Q: A tyrosine on a strand of the target, a DUF3887 domain-containing protein from Sphingomonas, has part of a nanobody's CDR3 loop gathered around it.

The target sequence is: MRLGLIAVAALTMTTAATGQTAEQGQYASQLRTMLTAVAGGTCPEALMGEGLLKACREQLPQMAPAIKAAGAIQSVKLDKAQDANGQRYEKYTVSFASGKPSTWVIGGLKDGRFEAVYSLGD

The starting nanobody is: DVQLVESGGGLVQPGGSLRLSCAASGFTLSSYANGWFRQAPGKEREFIGAITRGSGITYYAVSEKGRFTISRDNSKNTLYLQMNSLRPEDTAVYYCAAIYASGFFRPPASAYDYWGQGTLVTVSS

Co-folded model of the target and the binder:
Amino acid sequence: MRLGLIAVAALTMTTAATGQTAEQGQYASQLRTMLTAVAGGTCPEALMGEGLLKACREQLPQMAPAIKAAGAIQSVKLDKAQDANGQRYEKYTVSFASGKPSTWVIGGLKDGRFEAVYSLGD
Amino acid sequence: DVQLVESGGGLVQPGGSLRLSCAASGFTLSSYANGWFRQAPGKEREFIGAITRGSGITYYAVSEKGRFTISRDNSKNTLYLQMNSLRPEDTAVYYCAAIYASGFFRPPASAYDYWGQGTLVTVSS
Repeated sequence: MRLGLIAVAALTMTTAATGQTAEQGQYASQLRTMLTAVAGGTCPEALMGEGLLKACREQLPQMAPAIKAAGAIQSVKLDKAQDANGQRYEKYTVSFASGKPSTWVIGGLKDGRFEAVYSLGD
Repeated sequence: DVQLVESGGGLVQPGGSLRLSCAASGFTLSSYANGWFRQAPGKEREFIGAITRGSGITYYAVSEKGRFTISRDNSKNTLYLQMNSLRPEDTAVYYCAAIYASGFFRPPASAYDYWGQGTLVTVSS
């Protein structure tokens, strides 16, 4: 009696469909993690290259309250991805609970750590 | 109409000091994040340090060992680089640059919108 083989293949199809939207944005979760950590007063060493980490720590007293005041991140939407000098950069519109969106660029990934993250003004 | 003009470069002996100026016209410098870069002959452009927009937080390249200080005088719309204890390896063309950004974190050189034409610093006996 071999009744119990239920096809679980349907679960793999739903993850694949979700993955198509995320494939154009490779760094959205890391950007969200960085902004959340900074709002909480820390610079995540696991994601930041040496230069970025130094910049983050030096800016943290002003940056942390500013990002915290924007509120919880509601979305991180890819605007554009491009390569520059052999390094990938991704531009995102980040929406916050305060209602103010901002544009962020993240890139320069090397050995699991980013060399560049910055916001653009409008 | 937007312009950045560096000045204050020149010949200086090892151990000397030099203050570079970067005068902005056509925009308010403190509405931008501002950076200092340098390029030695045959080398890639190197980040020195930057100041965030507004009240301004300075931050510096990892290789910087406290010999250089960035400041901004908003009443003069001018950015400064004070360089102390100069060495022959500091010989380079020095550039100021501006990016319309909140100034958070660290933009790469390719992200800066406006650049000065540079001022040459030569450190030689």

With each chain numbered sequentially, rather than by an antibody scheme, how do they meet?

A: That tyrosine is target Tyr118, contacted by binder Ile99, Pro107, Pro108 and Ala111. Nearby, binder Phe105 sits among hydrophobic side chains, while CDR2 lies against a helical stretch around target Gln59. All structures and binding changes here are computed, and only experiments could confirm them.

Q: What does Phe104Tyr do in CDR3?

A: Predicted binding is stronger, and this mutant becomes the parent sequence. The ring keeps its contact with target Met63 and trades Trp104 for Ala66. Elsewhere, binder Arg53 reaches target Asp122 and binder Phe105 reaches target Leu35, so the added hydroxyl may help by resettling the loops.

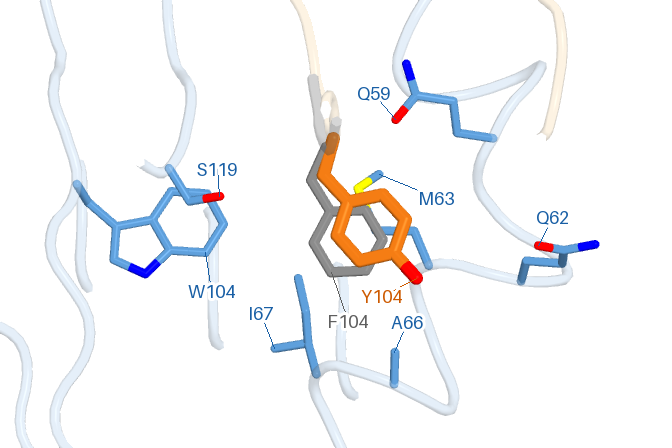
Phe104Tyr, with the old side chain gray, the new one orange, and target residues including Met63, Ala66 and Trp104 blue. Here and below, any dashes link polar atoms that lie close in one sampled model; a bond that most other predictions lack is treated as absent in the text.

Q: How about Pro107Leu, further along that loop?

A: Computed binding goes down sharply. The proline rests against target Tyr118, whereas the leucine mutant cannot be placed reliably. Proline restricts the backbone, which may hold CDR3 in shape.

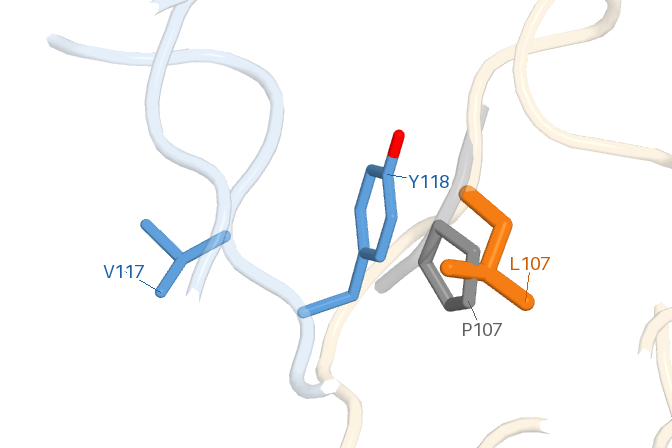
Pro107Leu beside target Val117 and Tyr118.

Q: And Ile99Met, near the start of CDR3?

A: Predicted binding is much weaker. Isoleucine lies against target Tyr118 and Leu120, but methionine only grazes Ser119 and Leu120. Binder Arg53 also loses its hydrogen bonds to the target's tail. A flexible, unbranched chain seems to fit this surface poorly.

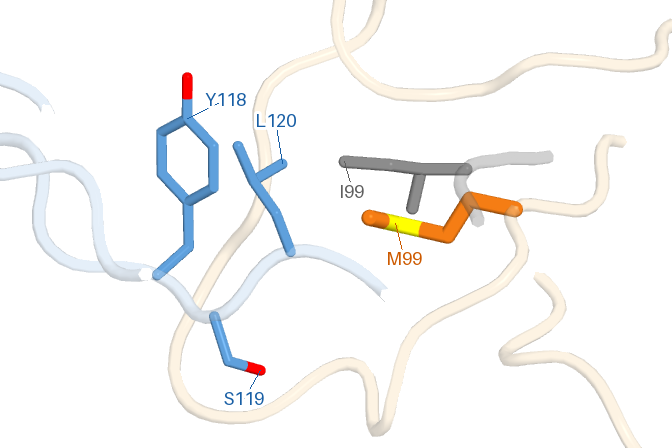
Ile99Met with target Tyr118, Ser119 and Leu120.

Q: What happens with Tyr59Val in CDR2?

A: Computed binding goes far down. Tyrosine spans Ala55, Glu58 and Gln59 on the target helix. Valine keeps Ala55 and Gln59 but misses Glu58, probably because it lacks the ring's reach.

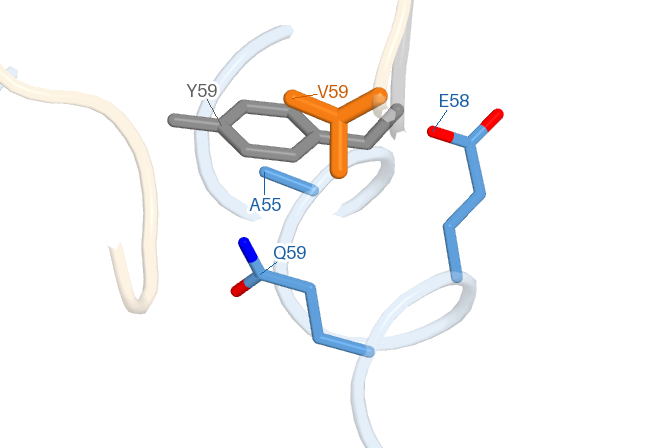
Tyr59Val facing target Ala55, Glu58 and Gln59.

Q: Back in CDR3, what about Phe105Ser?

A: Predicted binding is far weaker, with no dependable arrangement of the complex. Phenylalanine fills a target pocket lined by Leu35, Val38, Met48, Leu52, Cys56, Met63, Trp104 and Val117. Small, polar serine would presumably leave that greasy space empty.

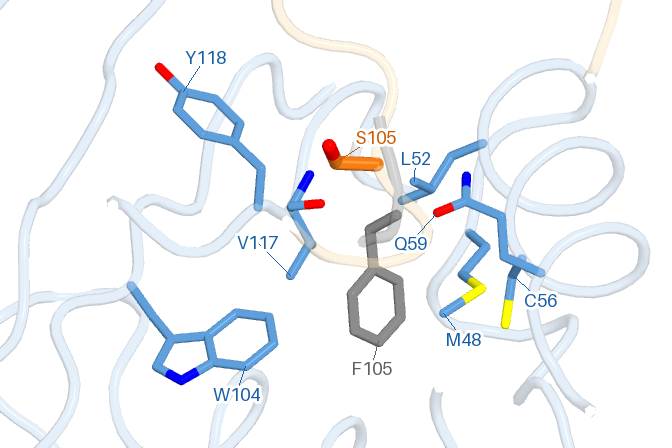
Phe105Ser among target residues including Met48, Leu52, Trp104 and Val117.

Q: How does Gly103Leu fare?

A: Computed binding goes down. This CDR3 glycine just brushes target Gln59, and leucine merely brushes Ser119 instead. Binder Arg106 gains a salt bridge to target Glu115, but binder Tyr104 and Phe105 lose target Ala66 and Leu35, respectively. Glycine's flexibility may help seat those rings.

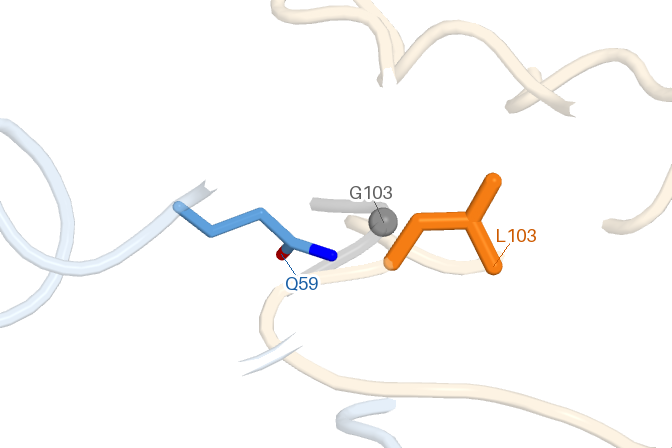
Gly103Leu near target Gln59.

Q: What comes of Ala101Val, also in CDR3?

A: The mutant has weaker predicted binding. Alanine lightly touches target Ser119, Leu120 and Gly121, while valine presses against Tyr118 and Ser119. However, binder Arg53 loses its hydrogen bonds to target Gly121 and Asp122, which may outweigh the added packing.

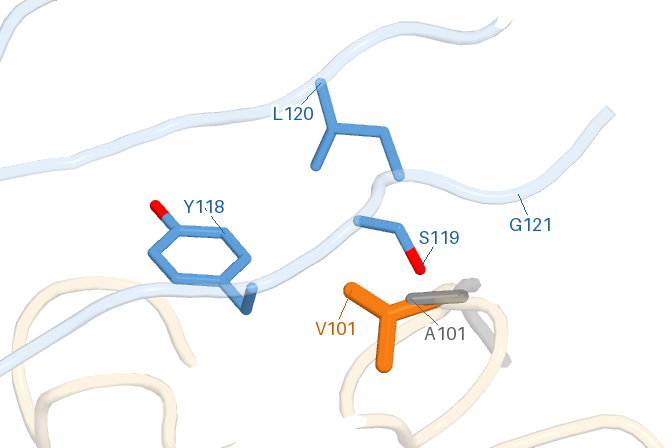
Ala101Val alongside target Tyr118 through Gly121.

Q: And Ala111Ile, late in the loop?

A: Computed binding goes down steeply. Alanine's methyl group sits against target Tyr118, and the isoleucine mutant has no trustworthy placement. Crowding by the larger side chain is plausible, though unconfirmed.

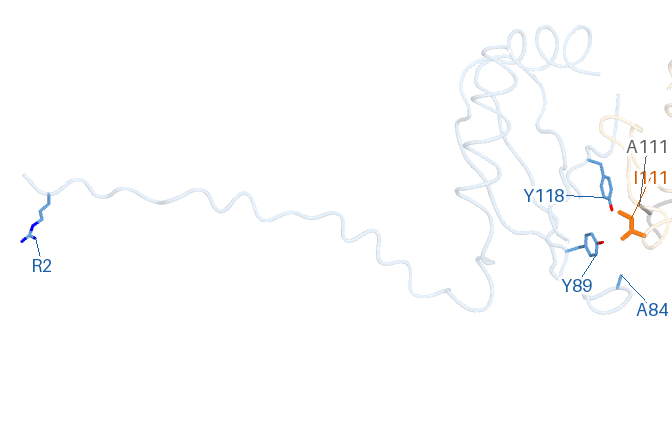
Ala111Ile with target Arg2, Ala84, Tyr89 and Tyr118.

Q: What does Pro107Gly give?

A: Much weaker predicted binding, and an uncertain pose. Glycine has no side chain to lay against target Tyr118, and it loosens the backbone. Since both larger and smaller replacements fare badly, proline's particular shape probably matters.

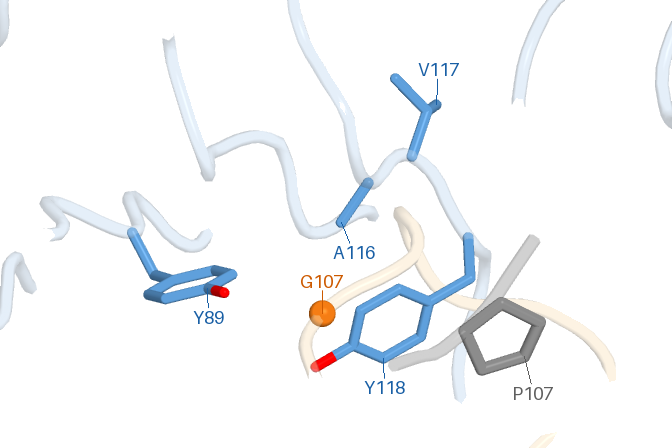
Pro107Gly overlaid on the parent's pose, with target Tyr89, Ala116, Val117 and Tyr118.

Q: How about Thr52Gln in CDR2?

A: Computed binding goes up, so Thr52Gln joins Phe104Tyr in the parent sequence. Threonine scarcely reaches target Gln59, whereas glutamine hydrogen-bonds to both Gln59 and Gln62. Its longer reach and its amide, which both donates and accepts hydrogen bonds, appear to suit this polar patch. Binder Tyr104 also gains a hydrogen bond to target Gln62 and contact with target Trp104, while binder Ser102 pairs its backbone with target Ser119.

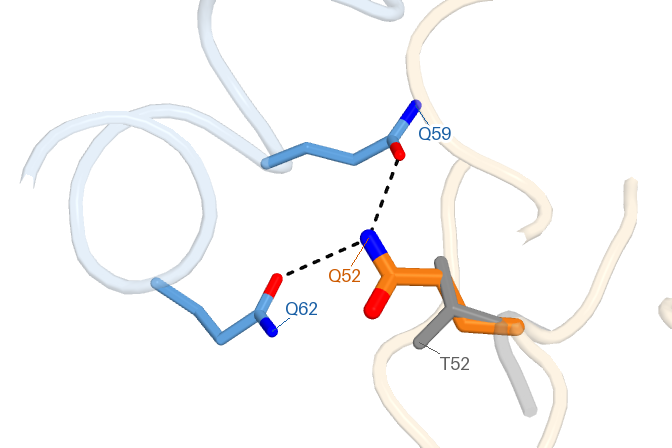
Thr52Gln beside target Gln59 and Gln62.

Q: On that parent, what does Ala101Arg do?

A: Predicted binding is much weaker. In place of alanine's light contacts, arginine makes a salt bridge with target Asp122 and a backbone hydrogen bond with Gly121. Yet binder Tyr100 loses its hold on that glycine, and binder Gln52 loses its bond to target Gln62. The backbone pairing seems to shift at a cost the salt bridge cannot repay.

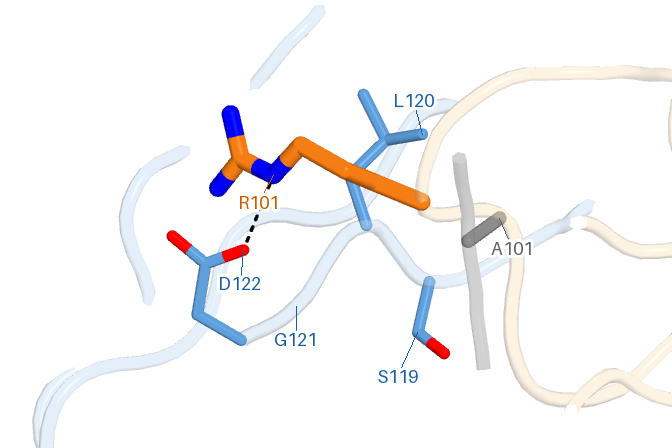
Ala101Arg with target Ser119 through Asp122.

Q: What about Pro108Val in CDR3?

A: Computed binding goes down a long way. Proline nestles against target Tyr89, Ala116 and Tyr118, and its rigid ring may suit those aromatic neighbours. The valine mutant's position is too uncertain to show what replaces these contacts.

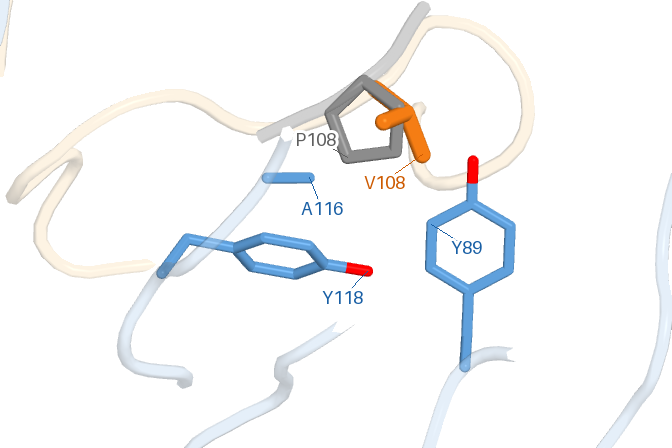
Pro108Val near target Tyr89, Ala116 and Tyr118.

Q: And Arg53His in CDR2?

A: Predicted binding is weaker. In this parent, arginine only skims target Gly121, and histidine makes no consistent contact. Binder Gln52 and Tyr104 both lose their hydrogen bonds to target Gln62, suggesting an indirect effect that the local contacts do not explain.

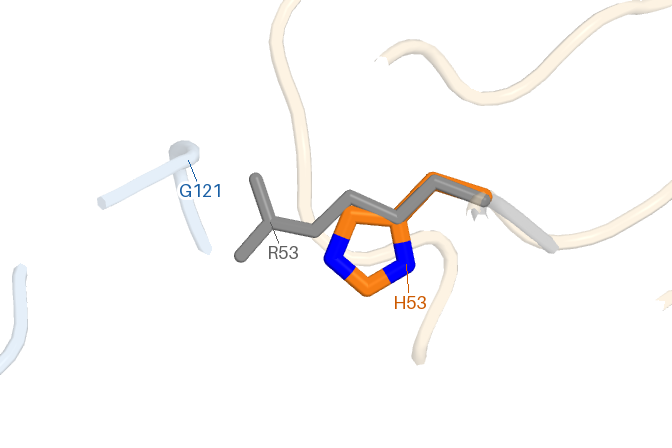
Arg53His with target Gly121.

Q: How does Phe105Thr turn out?

A: Computed binding goes down heavily. Threonine touches target Leu52, Ala55 and Cys56, and its backbone bonds to Gln59 and Val117, but most of the pocket contacts vanish. Together with the serine mutant, this suggests that the pocket needs hydrophobic bulk.

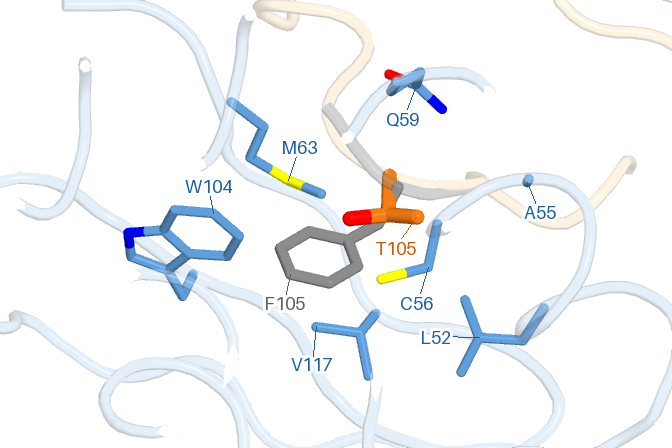
Phe105Thr among target residues including Leu52, Ala55, Cys56 and Trp104.

Q: What is the effect of Tyr100Thr in CDR3?

A: Predicted binding is far weaker. Tyrosine lies against target Gly121 and shares a backbone hydrogen bond with it, while threonine hardly meets it. Binder Tyr104 and Phe105 lose contacts too. Even a backbone bond may depend on the side chain that positions it.

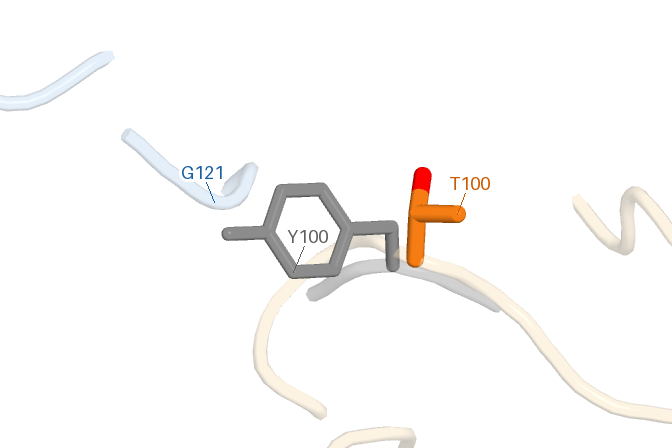
Tyr100Thr beside target Gly121.

Q: What happens with Ile99Phe?

A: Computed binding goes sharply down. Isoleucine leans on target Tyr118, but no reliable complex emerges with phenylalanine. As methionine also does poorly, hydrophobicity alone seems insufficient, and isoleucine's compact, branched shape may be what fits.

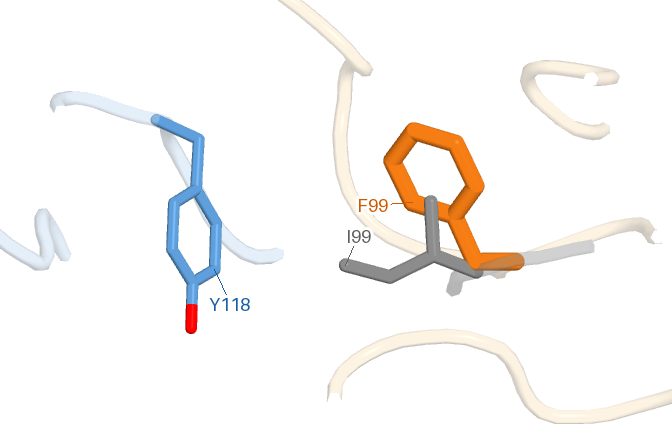
Ile99Phe next to target Tyr118.

Q: And Tyr59Gln?

A: Predicted binding is much weaker. Glutamine only grazes target Ala55, Glu58 and Gln59, which tyrosine covers, and binder Gln52 loses its hydrogen bond to target Gln59. Like valine, glutamine probably lacks the broad, flat surface that suits this helix.

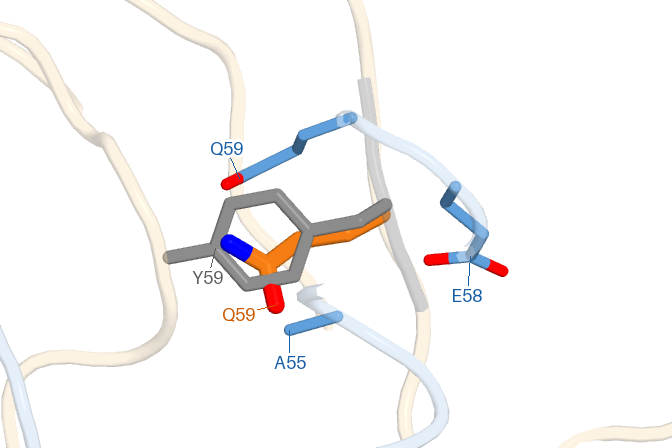
Binder Tyr59Gln facing target Ala55, Glu58 and Gln59.

Q: Which sequence comes out best overall?

A: Phe104Tyr + Thr52Gln, which has stronger predicted binding than the starting nanobody and a confidently modelled interface.

Its sequence is: DVQLVESGGGLVQPGGSLRLSCAASGFTLSSYANGWFRQAPGKEREFIGAIQRGSGITYYAVSEKGRFTISRDNSKNTLYLQMNSLRPEDTAVYYCAAIYASGYFRPPASAYDYWGQGTLVTVSS

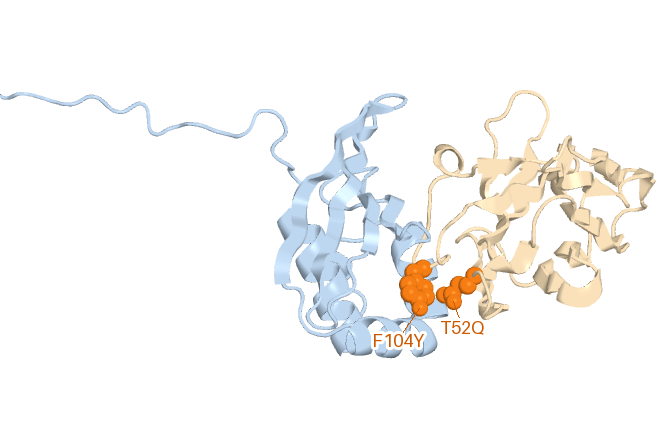
The whole complex, with the target pale blue, the binder pale orange, and the Phe104Tyr + Thr52Gln side chains as orange spheres.

Q: So what does this target want from a binder?

A: The predictions favor a large hydrophobic anchor, binder Phe105, in the pocket between the target's helices and strands. Around target Tyr118, they favor the compact shapes of binder Ile99, Pro107, Pro108 and Ala111. Binder Tyr100, Ser102 and Arg106 supply backbone pairing with target Gly121, Ser119 and Val117, respectively, and small residues are preferred between them at binder positions 101 and 103.

On the helical side, the predictions favor a broad ring at binder position 59, plus hydrogen-bonding partners for the target's glutamines: binder Gln52 and Tyr104, with Arg53 retained nearby. They argue against shrinking the aromatic residues, replacing either CDR3 proline, or enlarging the loop's small residues, even where doing so adds a salt bridge.